# An antibody Fv against a DUF7668 domain

The site on this bacterial DUF7668 domain-containing protein posed a problem of mixed chemistry. Acidic side chains lay among tyrosines and aliphatic residues, spread over helices, strands and loops. Covering nonpolar surface generally favors binding, but taking water from a carboxylate is costly unless a polar partner replaces it. All structures and binding outcomes here were computational predictions, not measured results.

Target sequence: MDLELSTFIPIIKEMVYHISIDDYASIERKGQNGDILVEDLAYVIHLYPYTIIPLPDEAFDLAESYFIEEKKSLDVYIPFWTKEEGRSDLMLALSCYINDGAEEVIIYDVYIP

Starting Fv: VH: QVQLQESGPGLVKPSETLSLTCTVSGFSVSSNHWHWVRQAPGKGLEWLGVIENRDDIRYNTPFTSRLTISVDTSKNQFSLKLSSVTAADTAVYYCARSLSFYFDHWGQGTLVTVSS VL: EIVLTQSPDFQSVTPKEKVTITCRASQSIIRFLHWYQQKPDQSPKLLIKHAPILVSGIPSRFSGSGSGTDFTLTINSLEAEDAATYYCQQMLSLPATFGQGTKLEIK

Folding the sequences together gives this model.
Amino acid sequence: MDLELSTFIPIIKEMVYHISIDDYASIERKGQNGDILVEDLAYVIHLYPYTIIPLPDEAFDLAESYFIEEKKSLDVYIPFWTKEEGRSDLMLALSCYINDGAEEVIIYDVYIP
Amino acid sequence: QVQLQESGPGLVKPSETLSLTCTVSGFSVSSNHWHWVRQAPGKGLEWLGVIENRDDIRYNTPFTSRLTISVDTSKNQFSLKLSSVTAADTAVYYCARSLSFYFDHWGQGTLVTVSS
Amino acid sequence: EIVLTQSPDFQSVTPKEKVTITCRASQSIIRFLHWYQQKPDQSPKLLIKHAPILVSGIPSRFSGSGSGTDFTLTINSLEAEDAATYYCQQMLSLPATFGQGTKLEIK
């Protein structure tokens, strides 16, 4: 059964909003950091020379998504957005699940292609 | 727990194709960033390429004409083929996973010798 | 391509000495510079990530510093087990690149 990106957009927006205001405690409390230490995530975001902002609706037009049958997940790759550049080279890699009827989104990497 | 294991022939003849497989356990090969890195005897580490997602494979410039990296999701493996090998391709080949711009897991490495 | 140049290539050192290894990047990599230790016949082992961040389980005698183009790995009181080759690495910009390596031997 394929998952749709639209199902996860509200959670992805909220997640990036928290990142944009340095609220990594919310990310960790929800278990959204996956295998990434929340300190690594924060450090990368703080060191990136541009200011991460909440995702505009148009950001999702640039998202790539792939259904992963083995995991029953939708893996999503979406650029961050910055005040200075708009679309960033810095990418957010996500795994999106339905677990017990609840939508979950896990960060599994932050990278530059 | 992520574990990586390289496998393949240890000896390859010049001009033939070097072929290696990395078997991944603990994570889906479809969901992470998987790399090949090599090290010639007595030399430094040389990055060969990465799978960034299913369709986005990047090769180091010197290898773009000879290197193919591929994925077999049914076996949770990714593979390397390097064509037209010479003695200069003799090396220990590592598969690796990256996270947050660094390599957090490495295979044990497998020596491939190119010899007549 | 970002070139990483390490110094020195080789150093023979006495136990308990302080050892400093440098890595210079051909253009700024901010603090996205990582250090690995490799012993003979072993895979590289991550020591330090993101310039100064010590990886859990790595002895506190190891430390890292630097930003921009100039980075340093320091071993404050060298132990015999620290004999190895050390590599810096970046992947802020592909291709991922490594320094040429610094081999430390114990006298």

Residues were numbered sequentially along each chain, without an antibody numbering scheme. Each mutant was made from and compared with the working design, the highest-ranked sequence at that point.

## The heavy-chain loops

The first mutant combined heavy-chain Ser31Thr and Leu99Gln. Ser31, in CDR-H1, had hydrogen-bonded to target Lys71, Asp75 and Tyr108, while Leu99, in CDR-H3, had rested on target Ile36. Per the model, the pair probably boosted affinity by a wide margin, and it became the working design. Thr31 kept the bonds to Lys71 and Asp75, and Gln99 stayed on Ile36 while adding a hydrogen bond to target Asp35. That bond offered a plausible explanation, although this comparison could not separate the mutations.

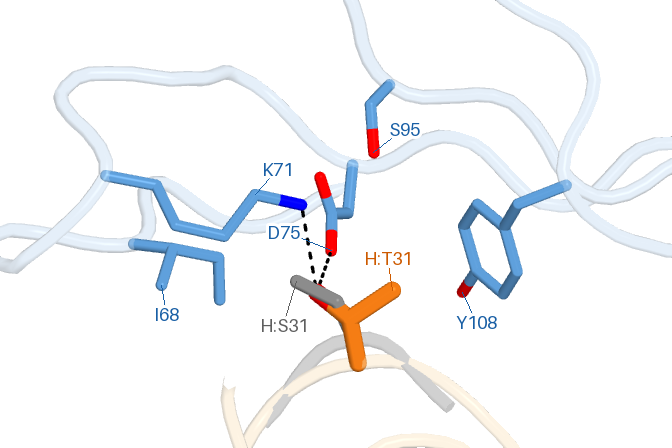
Heavy-chain Ser31Thr, with the old side chain in gray, the new one in orange, and target Ile68, Lys71, Asp75, Ser95 and Tyr108 in blue. Throughout, dashed lines are the polar contacts of just the one model drawn; a bond that most other predictions lack is treated as absent in the text.

Heavy-chain Gln99Ile replaced the amide that reached target Asp35 and Ile36. The predicted strength of binding shrank, and Gln99 stayed. Isoleucine still touched Ile36 but could not bond to Asp35, and heavy-chain Arg54 lost contact with target Tyr66. A hydrogen-bond donor seemed to suit this partly acidic loop better than a plain hydrocarbon.

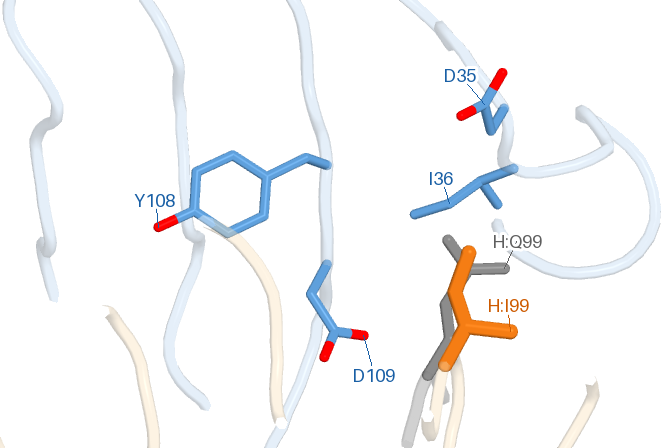
Heavy-chain Gln99Ile beside target Asp35, Ile36, Tyr108 and Asp109.

Heavy-chain Arg54Pro changed the CDR-H2 residue lying against target Tyr66. For modelled binding the mutation was beneficial, and it was carried forward. Proline kept that contact, while heavy-chain Asn53 gained hydrogen bonds to target Glu64 and Tyr66, and heavy-chain Asp55 also bonded to Tyr66. Proline's restricted backbone may have positioned its neighbors, outweighing the loss of a salt bridge between heavy-chain Arg97 and target Asp35.

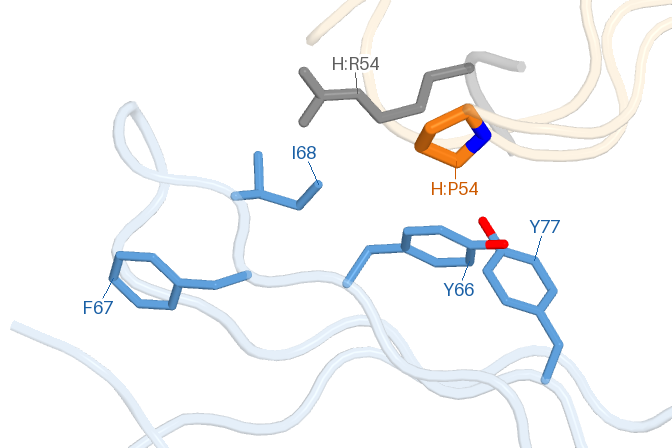
Heavy-chain Arg54Pro near target Tyr66, Phe67, Ile68 and Tyr77.

Heavy-chain Ser30Lys was paired with heavy-chain Phe101Val. Ser30 had touched target Ile68 and bonded to Glu70, and Phe101, in CDR-H3, had nestled among target Val44, Val110, Tyr111 and Ile112. Predicted affinity went down sharply, and neither mutation was kept. The model could not place this mutant reliably, so its contacts were unknown. Valine may have been too small for that nonpolar patch, but the lysine could also have contributed.

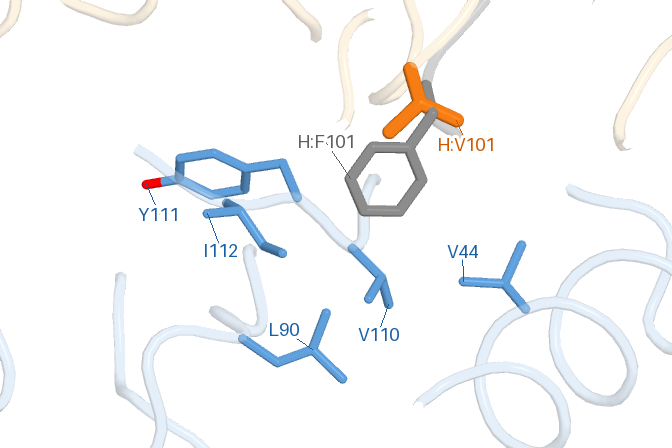
Heavy-chain Phe101Val, overlaid on the earlier design's pose, with target Val44, Leu90, Val110, Tyr111 and Ile112.

## The light-chain loops, CDR-H1 and CDR-H3

Light-chain Phe32Leu and Leu92Gly shortened a CDR-L1 side chain on target Leu47 and removed a CDR-L3 side chain on target Ile112. Binding was computed for the pair, which hurt it badly, so the working design stood. Leu32 still met Leu47, but Gly92 made no lasting contact, and light-chain Ile30 and Leu94 came away from target Pro49 and Pro113, respectively. Lost nonpolar surface or a looser loop at the glycine could have been responsible.

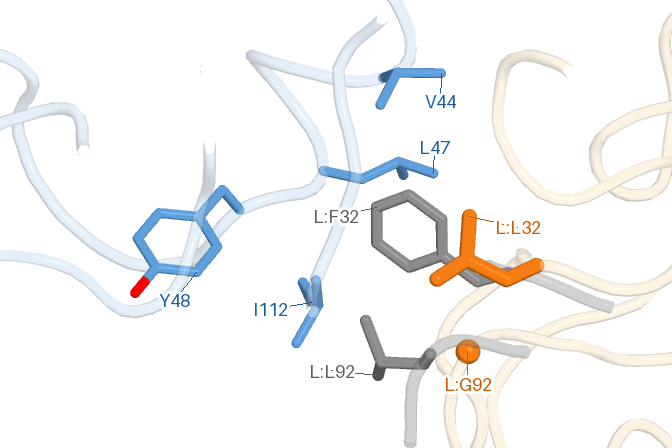
Light-chain Phe32Leu and Leu92Gly with target Val44, Leu47, Tyr48 and Ile112.

The next mutant carried heavy-chain Thr31Arg and light-chain Arg31Gly. The threonine had bonded to target Lys71 and Asp75, and the light-chain arginine had lain along target Leu47. According to the model, the mutations probably lowered affinity, and both were dropped. The new arginine remained on target Tyr108 but bonded to target Ser95 instead, while the glycine only grazed Leu47. Heavy-chain Ser28 and Ser30 also lost their bonds to target Glu70. Either chain could have caused the decline.

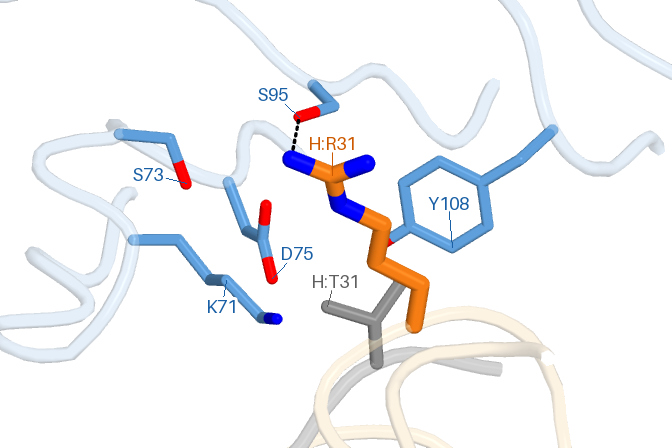
Heavy-chain Thr31Arg among target Lys71, Ser73, Asp75, Ser95 and Tyr108.

Heavy-chain Asp55Tyr and Ser100Arg altered residues that had bonded to target Tyr66 and, through the backbone, to target Asp109, respectively. For this mutant the expected strength of binding shrank greatly, and it was set aside. No dependable bound structure emerged. A long, charged arginine may have fitted poorly near target Val44 and Val110, though its effect was not isolated.

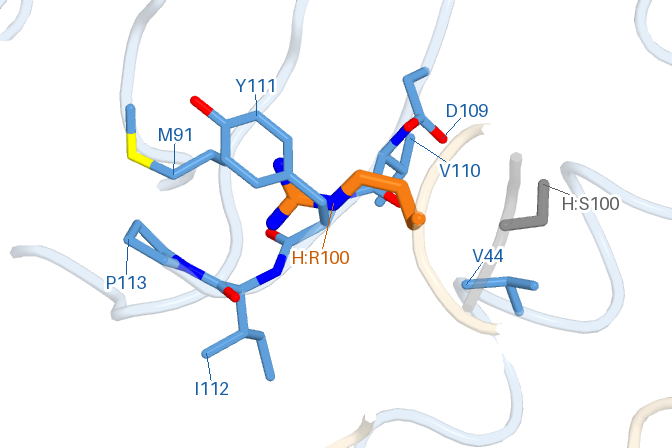
Heavy-chain Ser100Arg, superimposed on the earlier design's pose, near target Val44, Asp109, Val110 and Tyr111.

Heavy-chain Thr31Ser and Ser100Leu changed the threonine at target Lys71, Asp75 and Tyr108 and the serine whose backbone bonded to target Asp109. For predicted binding the combination was highly beneficial, and it became the working design. Leu100 retained the backbone bond and reached target Ile36, Asp40, Val44 and Val110. Ser31 kept the threonine's partners and added a backbone bond to Asp75, and the salt bridge from heavy-chain Arg97 to target Asp35 returned. Filling a largely nonpolar space seemed a likely cause, but either mutation might have contributed.

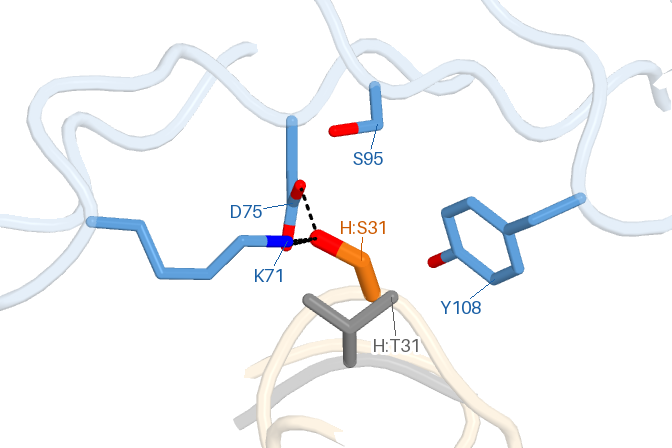
Heavy-chain Thr31Ser beside target Lys71, Asp75, Ser95 and Tyr108.

Heavy-chain Ser31Thr was then made alone, at the serine contacting target Lys71, Asp75 and Tyr108. Predicted affinity stayed about the same, and Ser31 was retained. Threonine also bonded to Lys71 and Asp75, so either small hydroxyl residue appeared adequate. This pointed to heavy-chain Leu100 as the source of the preceding gain and, less directly, to heavy-chain Gln99 in the first mutant.

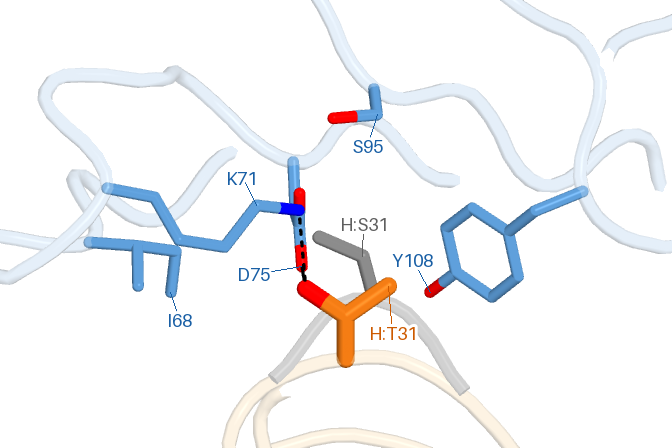
Heavy-chain Ser31Thr with target Ile68, Lys71, Asp75, Ser95 and Tyr108.

## Aromatic side chains on both chains

Heavy-chain Asp55Tyr was combined with light-chain Leu92Phe. The aspartate had bonded to target Tyr66, and the leucine by now only brushed target Ile112. When binding was modelled, the pair neither helped nor hurt appreciably, and it was not adopted. Phe92 settled against Ile112 and Tyr55 against Tyr66, but Tyr66 lost its hydrogen bonds to heavy-chain positions 53 and 55. Added packing may have offset those losses. Tolerance of Tyr55 also cast suspicion on its earlier partner, heavy-chain Ser100Arg.

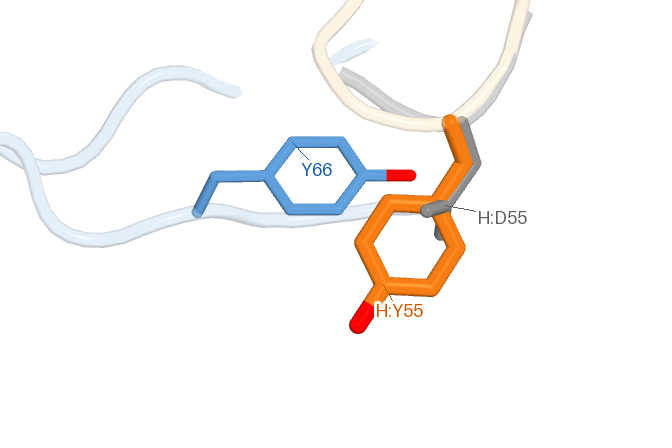
Heavy-chain Asp55Tyr next to target Tyr66.

Heavy-chain Ser31Asn and Phe101Leu replaced the serine bonded to target Lys71 and Asp75 and the ring among target Val44, Val110, Tyr111 and Ile112. Per the model, they probably lowered affinity, and the working design was unchanged. Asn31 bonded to Lys71 but not Asp75, and Leu101 reached only Tyr111. Both positions lost contacts, so the cost may have been shared.

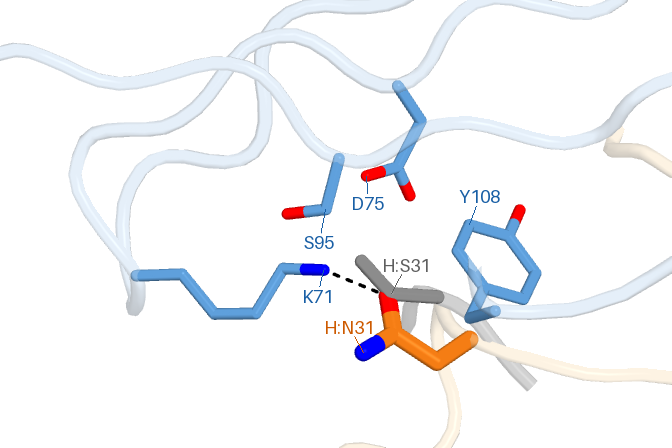
Heavy-chain Ser31Asn near target Lys71, Asp75, Ser95 and Tyr108.

Light-chain Phe32Leu, by itself, removed the ring resting on target Leu47. The computed strength of binding persisted, and Phe32 stayed. Leucine covered the same residue, while light-chain Ile30 shifted from target Pro49 to Leu47. A ring seemed unnecessary here, which made light-chain Leu92Gly the likelier cause of the earlier large loss, although the heavy chain had since changed.

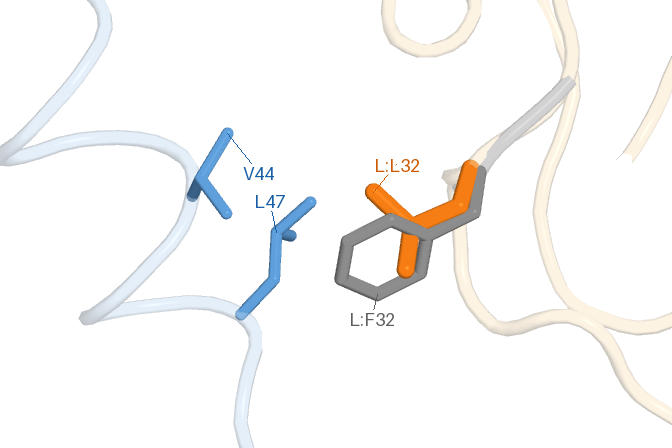
Light-chain Phe32Leu beside target Val44 and Leu47.

Heavy-chain Ser98Tyr and Phe101Lys both fell in CDR-H3, where Ser98 had skimmed target Asp109 and Phe101 had spanned the patch from target Val44 to Ile112. For predicted binding the pair was very harmful, and it was discarded. Tyr98 gained a hydrogen bond to Asp109, but Lys101 touched only target Tyr111, and CDR-H1 lost contacts too. Placing a charge at the nonpolar patch was a plausible cause, though the bulky tyrosine could not be excluded.

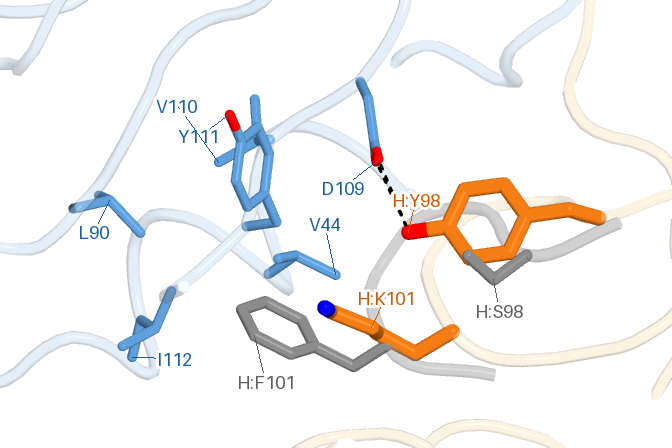
Heavy-chain Phe101Lys and Ser98Tyr with target Val44, Leu90, Asp109, Val110, Tyr111 and Ile112.

Heavy-chain Phe101Tyr added a hydroxyl to the ring contacting target Val44, Val110, Tyr111 and Ile112. Predicted affinity went down steeply, and phenylalanine was kept. Tyrosine held Val44 and Tyr111 but lost Val110 and Ile112, and heavy-chain Leu100 left target Ile36. The patch apparently offered the hydroxyl neither room nor a partner. A need for a large, wholly nonpolar side chain would also fit the valine, leucine and lysine mutants.

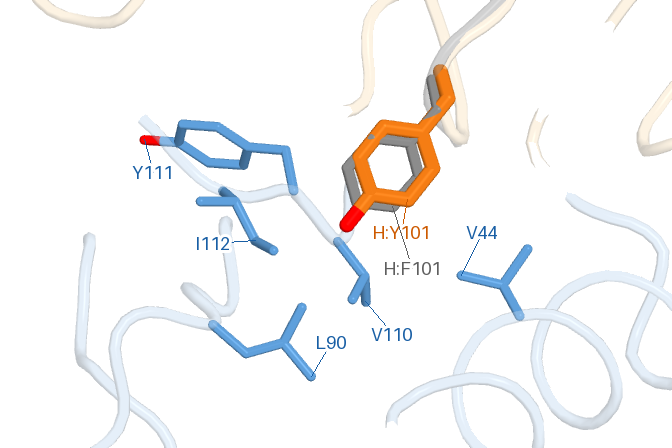
Heavy-chain Phe101Tyr among target Val44, Leu90, Val110, Tyr111 and Ile112.

## CDR-H2 and the other contact loops

Heavy-chain Asp55Tyr was next paired with light-chain Ile53Val. The aspartate had bonded to target Tyr66, and the isoleucine, in CDR-L2, had leaned on target Tyr43. Binding was computed for this mutant and was neither clearly helped nor hurt, so nothing was carried forward. Each new side chain lay against its predecessor's partner, although the hydrogen bonds to Tyr66 disappeared again. Simple packing seemed sufficient at both positions.

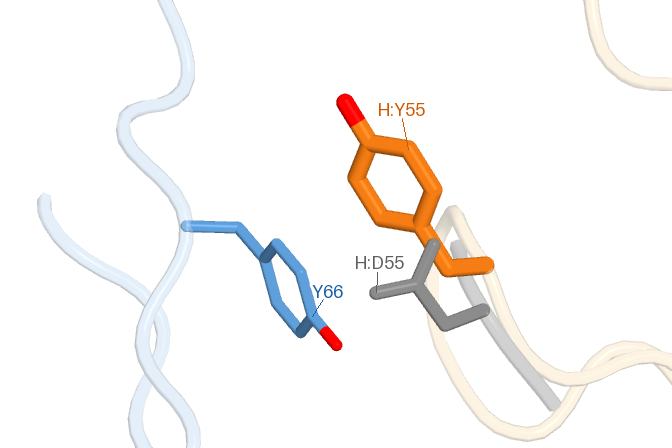
Heavy-chain Asp55Tyr shown with target Tyr66.

Heavy-chain Asp55Pro changed only the aspartate that touched and bonded to target Tyr66. By the model's estimate it probably did not alter affinity, and Asp55 remained. Proline also lay against Tyr66, while heavy-chain Asn53 lost its bond to that residue. The hydrogen bonds to Tyr66 thus looked dispensable, which left the earlier benefit of heavy-chain Arg54Pro only partly explained by contacts.

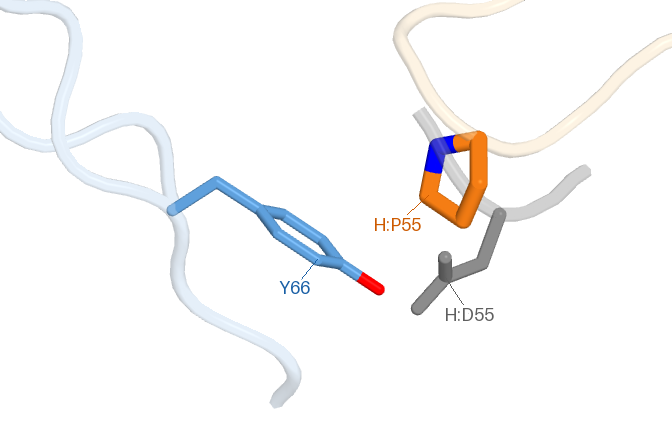
Heavy-chain Asp55Pro beside target Tyr66.

Heavy-chain Ser31Arg and Leu100Arg replaced the serine at target Lys71 and Asp75 and the leucine among target Ile36, Asp40, Val44 and Val110. The predicted strength of binding shrank drastically, and the mutant was rejected. Its placement on the target was too uncertain for contacts to be assigned. Each arginine had already appeared in a lower-ranked pair, suggesting that both sites disfavored a long, charged side chain, though neither was tested alone.

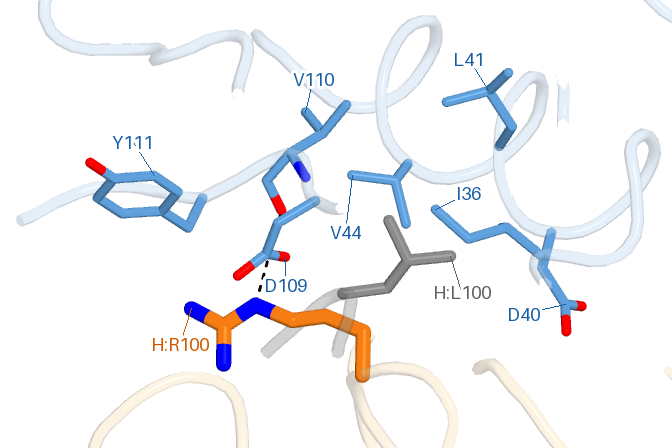
Heavy-chain Leu100Arg near target Ile36, Asp40, Leu41, Val44, Asp109 and Val110.

Heavy-chain Glu52Ile came with light-chain Leu92Trp. The glutamate had lain against target Tyr111 and Pro113, and the leucine had just reached target Ile112. For modelled binding the pair was largely inconsequential, and it was not kept. Ile52 preserved the glutamate's contacts, and Trp92 covered target Tyr48 and Ile112. However, heavy-chain Phe101 lost target Val110, and heavy-chain Asp55 approached the like charge of target Glu64. These changes may have cancelled out.

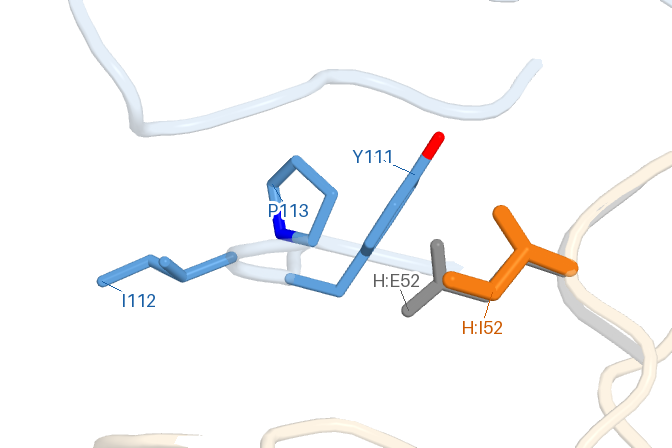
Heavy-chain Glu52Ile with target Tyr111, Ile112 and Pro113.

## The whole interface

The best design overall was the working design established by heavy-chain Thr31Ser and Ser100Leu. It differed from the start by heavy-chain Arg54Pro, Leu99Gln and Ser100Leu, with the light chain unchanged. It ranked far above the start in predicted binding, and its interface was modelled with confidence.

Final Fv: VH: QVQLQESGPGLVKPSETLSLTCTVSGFSVSSNHWHWVRQAPGKGLEWLGVIENPDDIRYNTPFTSRLTISVDTSKNQFSLKLSSVTAADTAVYYCARSQLFYFDHWGQGTLVTVSS VL: EIVLTQSPDFQSVTPKEKVTITCRASQSIIRFLHWYQQKPDQSPKLLIKHAPILVSGIPSRFSGSGSGTDFTLTINSLEAEDAATYYCQQMLSLPATFGQGTKLEIK

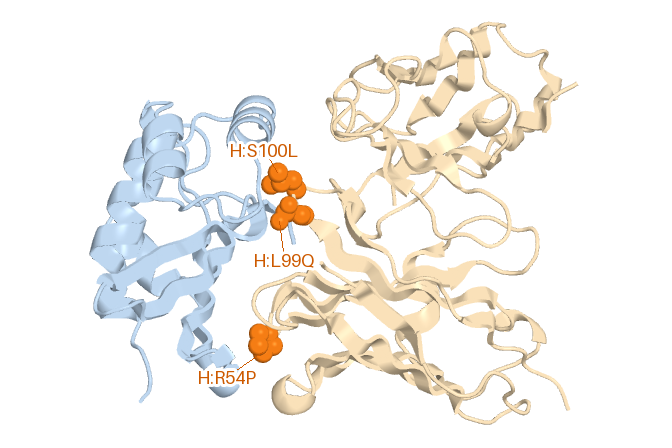
The whole final complex, with the target in pale blue, the binder in pale orange and the side chains that differ from the start as orange spheres.

The predictions favored an interface centered on CDR-H3. Heavy-chain Leu100 filled the space by target Ile36, Val44 and Val110 while its backbone bonded to Asp109, and heavy-chain Phe101 supplied a plain aromatic ring for target Val44, Val110, Tyr111 and Ile112. Around this core, the heavy chain did best with glutamine at 99 for target Asp35, serine or threonine at 31 for target Lys71 and Asp75, and proline at 54 against target Tyr66.

Heavy-chain positions 52 and 55 and light-chain positions 32, 53 and 92 tolerated replacements that maintained packing. The predictions argued against smaller, charged or hydroxyl-bearing residues at heavy-chain 101, most directly for tyrosine. On the evidence of paired mutations, they also favored avoiding arginine at heavy-chain 31 and 100 and glycine at light-chain 92.